Engineer: The target is a bacterial DUF5615 domain-containing protein: MKLKLDENIPQSAAMRLAALGYDVDTVLDEQLGGRSDEHVWAAAQAEDRFLVTHDLDFSDTRKFEPGKHAGVLIVRLPDSEQWRVGDHLVAWFSDSDARTWERCMVVATLRKVRVVRGATVQR

The starting nanobody, numbered sequentially along its chain, is: QVQLVESGGGLVQAGGSLRLSCAASRSISSFLFIGWYRQAPGKQRELVADIVGADTLIYADSVKGRFTIARDNAKNTAYLQMNSLKPEDTAVYYCNALDLSGGRTFLWGQGTQVTVSS

Predicted starting complex, target first:
């Protein structure tokens, strides 16, 4: 599974996710830092990479229809937990269920993970 | 209940060395990661070093080449060797782990103070 991490996710998280066997890119490694959300999204889609971001704009399923894109995880952590976002990402992506999130819209909080799948996706 | 206990902190002059230990109350072979965060006064806690899976070692840029993380599964202990210490390394150092057994539990030690005098 190929991942792309938004600029606000630390490089240490990328290295830790790669240790789990994911193919991980970051916005900073591709010199996309400071680019609009539309540029980051387009880069992820062109590379068929699952996007990891804090940006709730990607939760609009009318604009970003599940099953029609490479997939996205929207990280919803309180400010008090942002300093260890890498720990949370490693915990979420260590679950074998995470390998099924391709082409889905996923919202993860401390309490739960919600997966929105495309209408034609078999379970 | 799994516990992490740090030891080896203290006062040391700049350029000196310390070795921190993190002893777990059960096997660390079930840990997805074990490593160290630190928190300097007035600063946010930051990742220092981590062992992910069997032997993938990860370091913050600020400690690369000076700190070495290792583990001894037979002793259920992780170690942080800190060489060429600088005053900027002064912090409380926390052992941190994710235990995959029993439902994916985050574990934290109580912290050990490291003070580097100039």
């Amino acid at each position: 599974m190929k991942l792309k991490l938004d600029e606000n996710i630390p490089q240490s998280a990328a290295m830790r996710l790669a240790a789990l066997g994911y193919d991980v890119d970051t916005v900073l490694d591709e010199q996309l830092g400071g680019r609009s959300d539309e540029h980051v999204w387009a880069a992820a889609q062109a590379e068929d990479r699952f996007l990891v971001t804090h940006d709730l704009d990607f939760s609009d399923t009318r604009k970003f229809e599940p099953g029609k894109h490479a997939g996205v995880l929207i990280v919803r952590l309180p400010d008090s937990e942002q300093w260890r976002v890498g720990d949370h990402l490693v915990a979420w992506f260590s679950d074998s269920d995470a390998r099924t999130w391709e082409r889905c819209m996923v919202v993860a909080t401390l309490r739960k993970v919600r997966v929105v799948r495309g209408a034609t996706v078999q379970r | 209940q799994v516990q992490l206990v740090e030891s080896g902190g203290g006062l040391v002059q700049a350029g000196g060395s310390l070795r921190l230990s993190c002893a777990a109350s059960r096997s660390i072979s079930s840990f997805l990661f074990i490593g160290w965060y630190r928190q300097a006064p007035g600063k946010q806690r930051e990742l220092v070093a981590d062992i992910v899976g069997a032997d993938t070692l990860i370091y913050a840029d600020s400690v690369k080449g000076r700190f070495t993380i290792a583990r001894d599964n037979a002793k259920n202990t992780a170690y942080l060797q800190m060489n060429s210490l600088k005053p900027e390394d002064t912090a409380v150092y926390y052992c941190n782990a994710l235990d995959l057994s029993g439902g994916r539990t985050f574990l934290w030690g109580q912290g050990t103070q490291v003070t580097v005098s100039s």

Analyst: All structures and binding outcomes here are computed predictions, not laboratory measurements.

Engineer: The nanobody's D50 forms a salt bridge with target R16, and its I58 touches M15 and R16. In CDR3, L98 meets target A91, while F106 covers D87, H88 and A91. Does D50→Y/I58→V/L98→F/F106→Y raise, lower or preserve predicted binding?

Analyst: It roughly preserves it, so the starting design remains the parent. Y50 rests against target R16 without the salt bridge, and V58 and F98 keep the old contacts. Y106 hydrogen-bonds to target H88 and the D87 backbone, but binder N96 loses its bond to D87. Gains and losses may cancel.

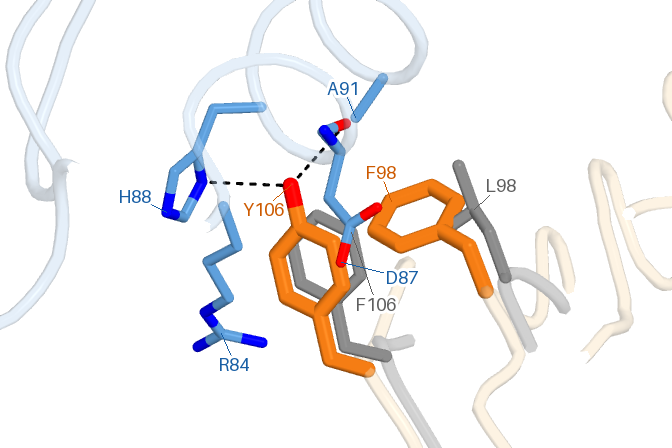
F106→Y and L98→F near target D87, H88 and A91, with old side chains gray, new ones orange and target residues blue. Here and below, any dashes link polar atoms that lie close in one sampled model; a bond that most other predictions lack is treated as absent in the text.

Engineer: Binder F33 lies against target D87 and V90, and binder N96 hydrogen-bonds to D87. Would F33→Y/D50→F/N96→L/F106→Y tighten or loosen the modelled grip?

Analyst: Loosen it greatly, leaving no reliable placement on the target. Leucine cannot make the N96 side-chain bond, nor phenylalanine the D50 salt bridge. Both losses could contribute, but neither is isolated.

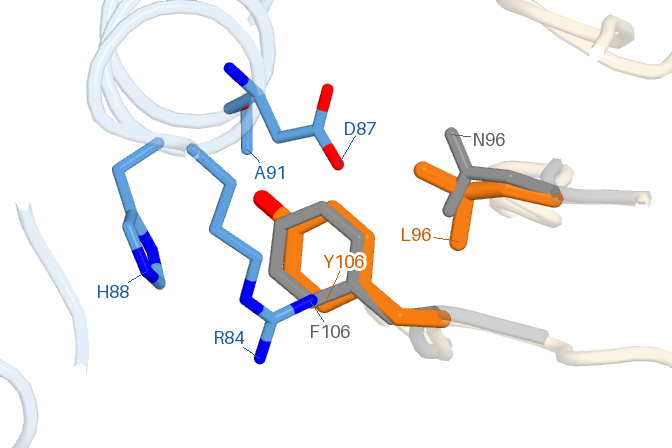
F106→Y and N96→L overlaid on the parent's pose, near target R84, D87, H88 and A91.

Engineer: V52 in CDR2 sits against target R16 and A19. Is V52→D predicted to hold the target more firmly than the parent does?

Analyst: No, far less firmly, and the bound arrangement becomes uncertain. Aspartate might seem a natural partner for arginine, but this spot probably needs nonpolar contact with target A19, and partly burying a charge is costly.

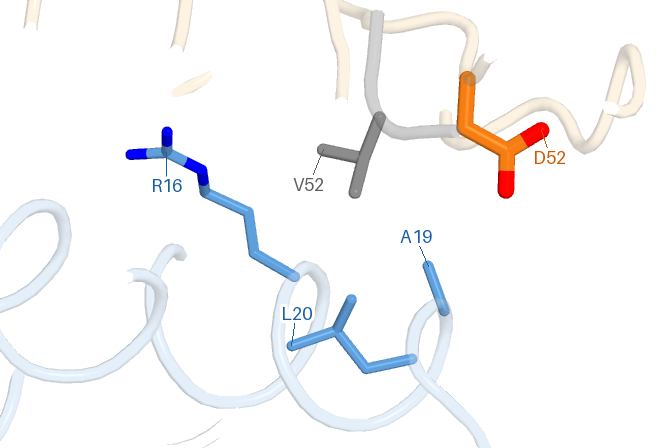
V52→D beside target R16, A19 and L20.

Engineer: R104 in CDR3 hydrogen-bonds to target S94 and leans on S94 and D95. Is R104→Q a poorer predicted binder than the parent?

Analyst: No, a better one, and it becomes the parent. Glutamine keeps a bond to target S94, touches A91 and bonds to its backbone. The shorter, neutral side chain seems to fit this stretch of helix better, even without the D95 contact.

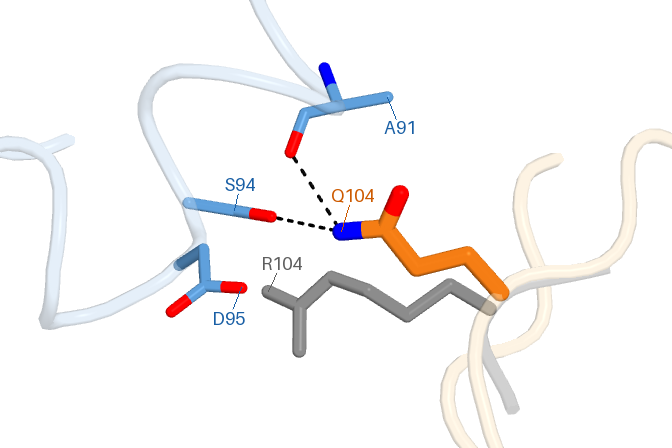
R104→Q beside target A91, S94 and D95.

Engineer: L32 in CDR1 touches target L20 and V90, while G53 and Y59 in CDR2 have no consistent contact. Which way does predicted binding move with L32→V/G53→L/Y59→I/Q104→T, which also replaces that glutamine?

Analyst: Upward, and all four mutations carry forward. L53 now reaches target L20, and binder L98 gains contact with V90. V32 and T104 only graze the target, and I59 has no stable partner. The added hydrophobic packing plausibly outweighs the lost Q104 hydrogen bonds, though no single mutation can take the credit.

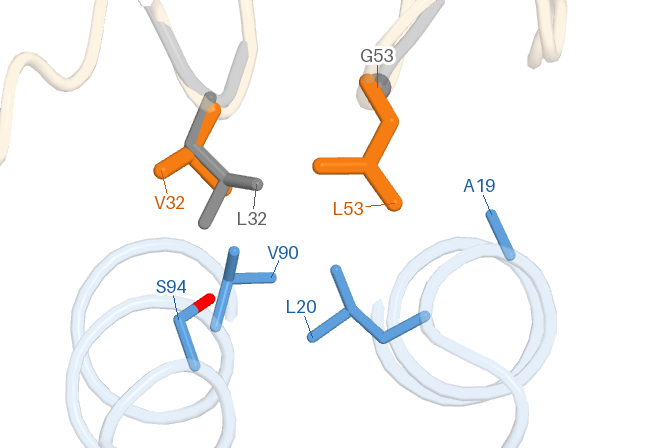
L32→V and G53→L near target A19, L20, V90 and S94.

Engineer: The ring of binder F106 spans target D87, H88 and A91. Indicate whether F106→D raises, lowers or preserves computed binding.

Analyst: It lowers it sharply, and no trustworthy complex emerges. Aspartate removes a broad packing surface and would put a negative charge near target D87, so lost contact and repulsion are both likely.

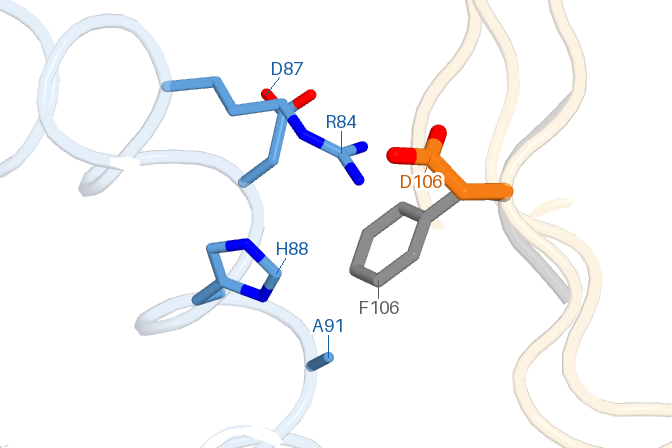
F106→D overlaid on the parent's pose, near target D87, H88 and A91.

Engineer: T56 in CDR2 rests on target A19. Would T56→V tighten or loosen the predicted grip?

Analyst: Neither, likely, so the parent keeps threonine. Valine is similar in size and branching and makes the same contact with target A19, which suggests that the threonine hydroxyl adds little here.

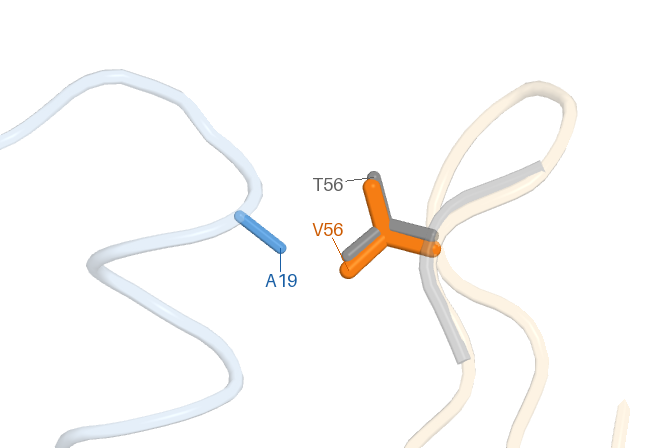
T56→V beside target A19.

Engineer: Binder V32 grazes target L20, V90 and S94, and binder F33 now meets R16, D87 and V90. T56 still touches target A19, and L98 covers target V90 and A91. Does V32→Y/F33→E/T56→Y/L98→R leave the target more firmly bound in the prediction?

Analyst: No, much less firmly, with no dependable pose. Two hydrophobic side chains around target V90 become charged, and E33 would lie near the acidic D87. That is a plausible cause, although the bulky tyrosines could also interfere.

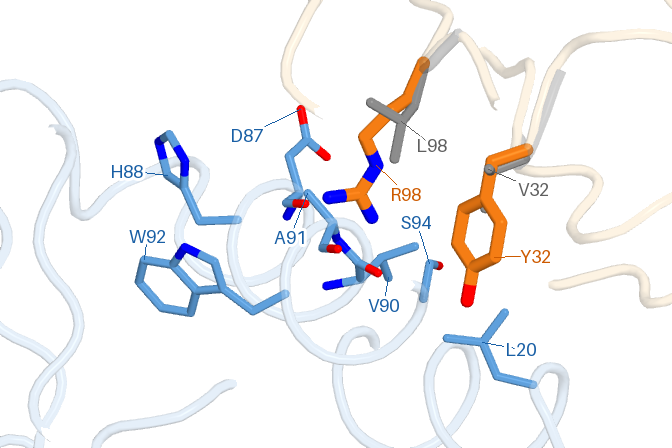
L98→R and V32→Y overlaid on the parent's pose, near target L20, V90, A91 and S94.

Engineer: V32→G/F33→T/N96→Y/L98→I changes three of those positions around target V90, plus binder N96, which now only brushes D87. Is it expected to be a poorer binder?

Analyst: Yes, poorer. G32 has no lasting contact, T33 only skims target R16 and V90, and Y96 skims R16 and D87. I98 lies against target D87 and V90. Binder L100 and T104 gain contact with S94 and A91 respectively, while binder I58 loses R16. Removing the F33 ring may leave a gap that these gains cannot offset.

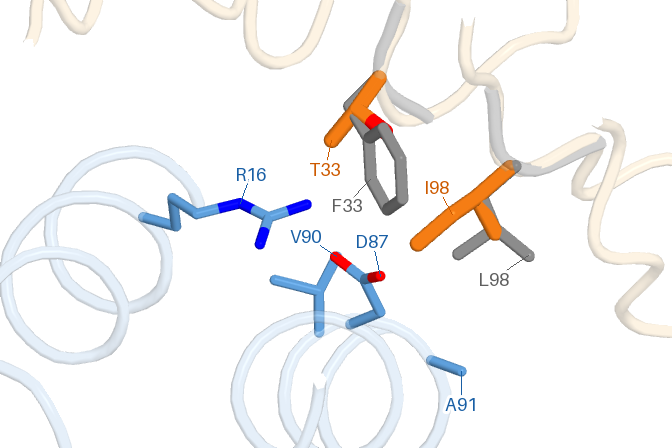
L98→I and F33→T near target R16, D87, V90 and A91.

Engineer: Back at binder V52, against target R16 and A19, which direction does predicted binding take with V52→L?

Analyst: Steeply downward. L52 contacts target L20 instead, and the neighboring binder L53 loses its own hold on L20. Being hydrophobic is evidently not enough: the longer side chain seems not to fit valine's space and may displace its neighbor.

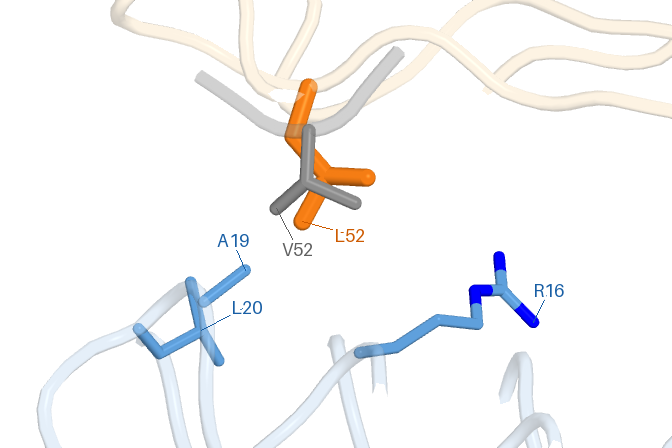
V52→L beside target R16, A19 and L20.

Engineer: Does V52→K, at that same contact with target R16 and A19, raise, lower or preserve modelled binding?

Analyst: It lowers it greatly, and the nanobody has no well-defined position. Lysine would bring extra length and a positive charge next to target R16. Together with aspartate and leucine, this points to a site that needs a side chain both compact and nonpolar.

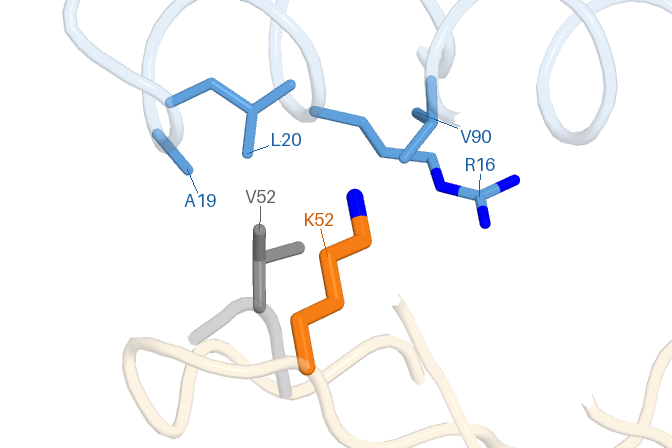
V52→K near target R16, A19, L20 and V90.

Engineer: Binder L98 sits against target V90 and A91. Would L98→F alone tighten or loosen the computed grip?

Analyst: Loosen it severely, with no credible bound arrangement. The ring may be too bulky for this parent. Yet the first variant carries the same mutation with little net change, so its cost apparently depends on the surrounding residues, in a way the contacts do not explain.

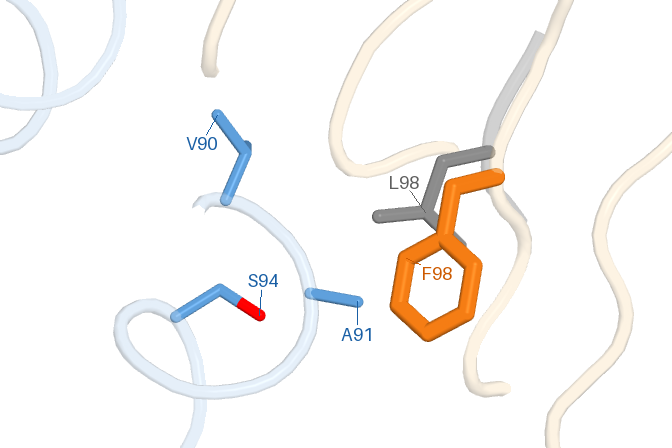
L98→F beside target V90, A91 and S94.

Engineer: D50 in CDR2 still has its salt bridge to target R16. I'm curious whether D50→Q is predicted to bind more firmly than the parent.

Analyst: Yes, more firmly, and it becomes the parent. Q50 hydrogen-bonds to target R16, and binder N96 regains its bond to D87, while binder F33 loses contact with R16. Glutamine may satisfy the arginine at a lower cost of shedding water than aspartate pays. A salt bridge is not automatically the most favorable pairing.

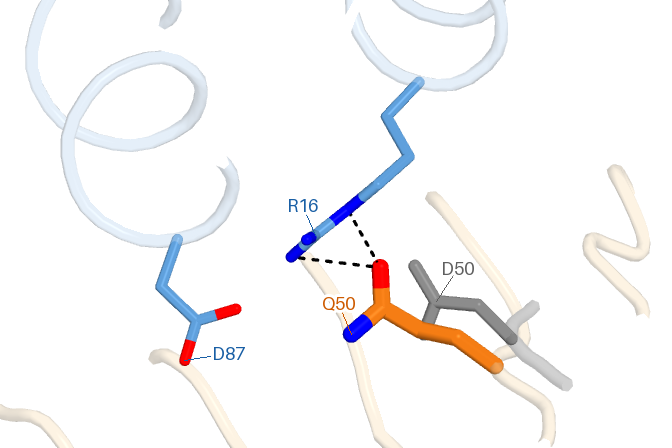
D50→Q near target R16 and D87.

Engineer: L100 in CDR3 makes only glancing contact with target S94. Is L100→D a poorer predicted binder than this new parent?

Analyst: Yes, poorer. D100 makes no consistent contact with the target. So small a loss of contact hardly explains the result, though a negative charge may be unwelcome near a target helix that carries D87 and is followed by D95.

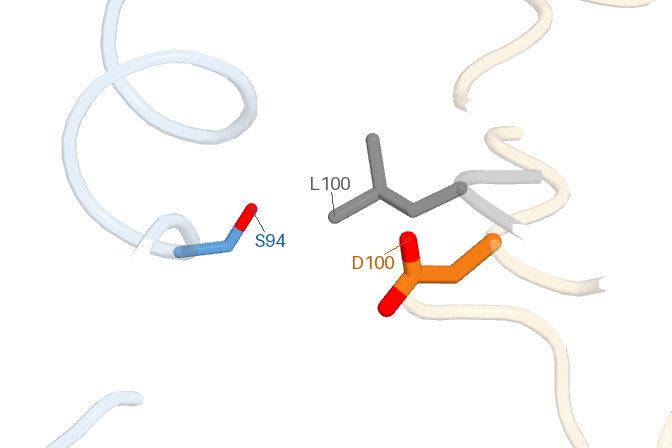
L100→D beside target S94.

Engineer: Binder F33 touches target D87 and V90, I58 touches target M15 and R16, L98 covers target V90 and A91, and L100 grazes target S94. Where does predicted binding go with F33→Y/I58→V/L98→I/L100→K?

Analyst: Far downward, despite new hydrogen bonds from Y33 to target R16 and from K100 to target S94 and the A91 backbone. V58 shifts to target A19, and I98 to D87 and V90. The binder's framework Y37 now bonds to R16, abandoning W83 and D87. That rearrangement may cost more than the new bonds return.

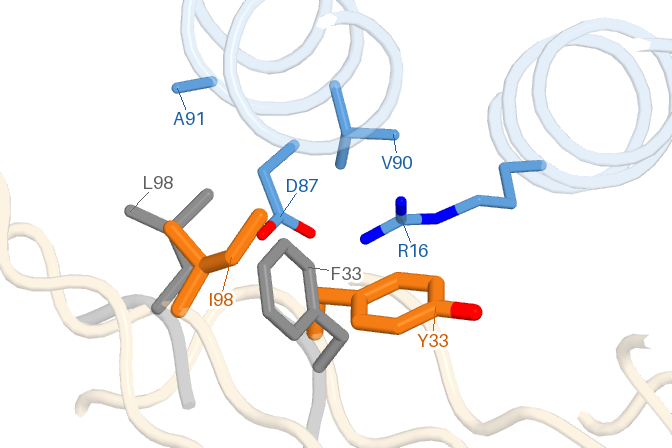
L98→I and F33→Y near target R16, D87, V90 and A91.

Engineer: Binder F106 still lies across target D87, H88 and A91. Is F106→L expected to raise, lower or preserve binding?

Analyst: Lower it, by a wide margin. Leucine only brushes target D87 and H88 and no longer reaches A91. Since this mutation adds no charge, it suggests that the breadth of the aromatic ring matters in itself.

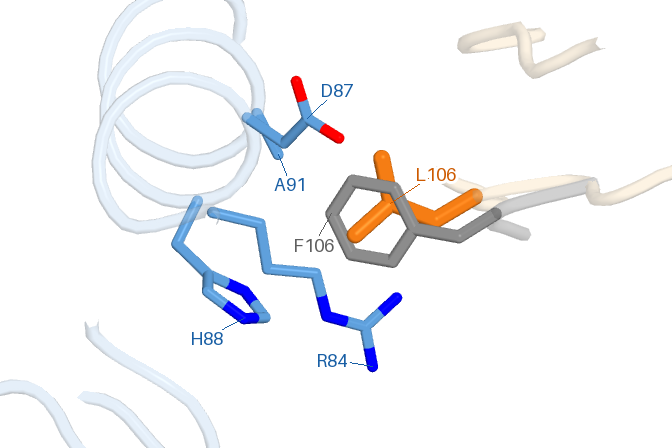
F106→L near target R84, D87, H88 and A91.

Engineer: Binder V32 and L100 touch the target only lightly, whereas F33 sits on target D87 and V90, and V52 on target R16 and A19. Would V32→G/F33→W/V52→R/L100→V tighten or loosen the predicted grip?

Analyst: Loosen it drastically, leaving the pose unresolved. R52 is a likely culprit, given the other replacements there and its position by target R16. Tryptophan at 33 could also crowd the interface, and their effects cannot be separated.

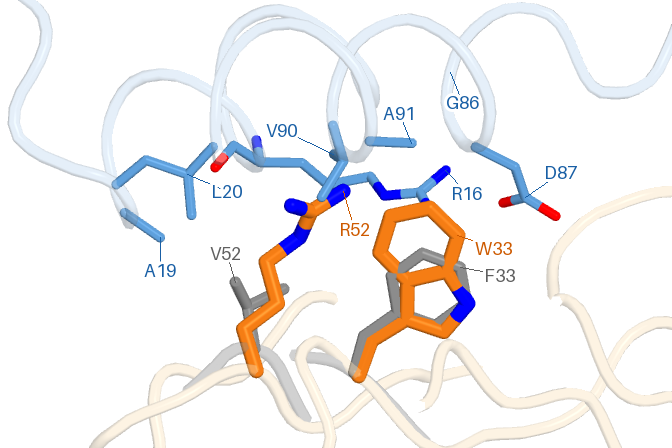
F33→W and V52→R overlaid on the parent's pose, near target R16, A19, D87 and V90.

Engineer: Which design comes out best overall?

Analyst: The one carrying L32→V/D50→Q/G53→L/Y59→I/R104→T, which has a confidently modelled interface and is predicted to bind far better than the start. Its sequence is: QVQLVESGGGLVQAGGSLRLSCAASRSISSFVFIGWYRQAPGKQRELVAQIVLADTLIIADSVKGRFTIARDNAKNTAYLQMNSLKPEDTAVYYCNALDLSGGTTFLWGQGTQVTVSS

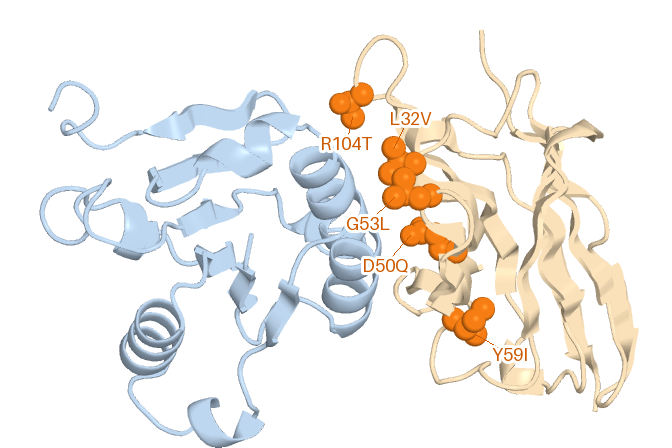
The final complex, with the target pale blue, the binder pale orange and side chains that differ from the start as orange spheres.

Engineer: What does this target want from a binder?

Analyst: The predictions favor closely fitted nonpolar side chains across two target helices, with neutral hydrogen-bond partners for the charged residues. Facing target M15 to L20, they favor compact V52, hydrophobic L53 and I58, and Q50 bonding to R16. Binder position 56 accepts threonine or valine. Facing target D87 to A91, they favor aromatic rings at 33 and 106, leucine at 98, and hydrogen bonds from Y37 and N96 to D87. Framework Y37, Q44, R45 and W108 gather around target W83, though no variant changes them. At binder position 104, a shorter, neutral residue appears preferable to arginine.

The predictions argue against charge or extra length at 52, removing the ring at 106, aspartate at 100 and, in the later parent, phenylalanine at 98. They also suggest caution about new hydrogen bonds that come at the expense of existing packing.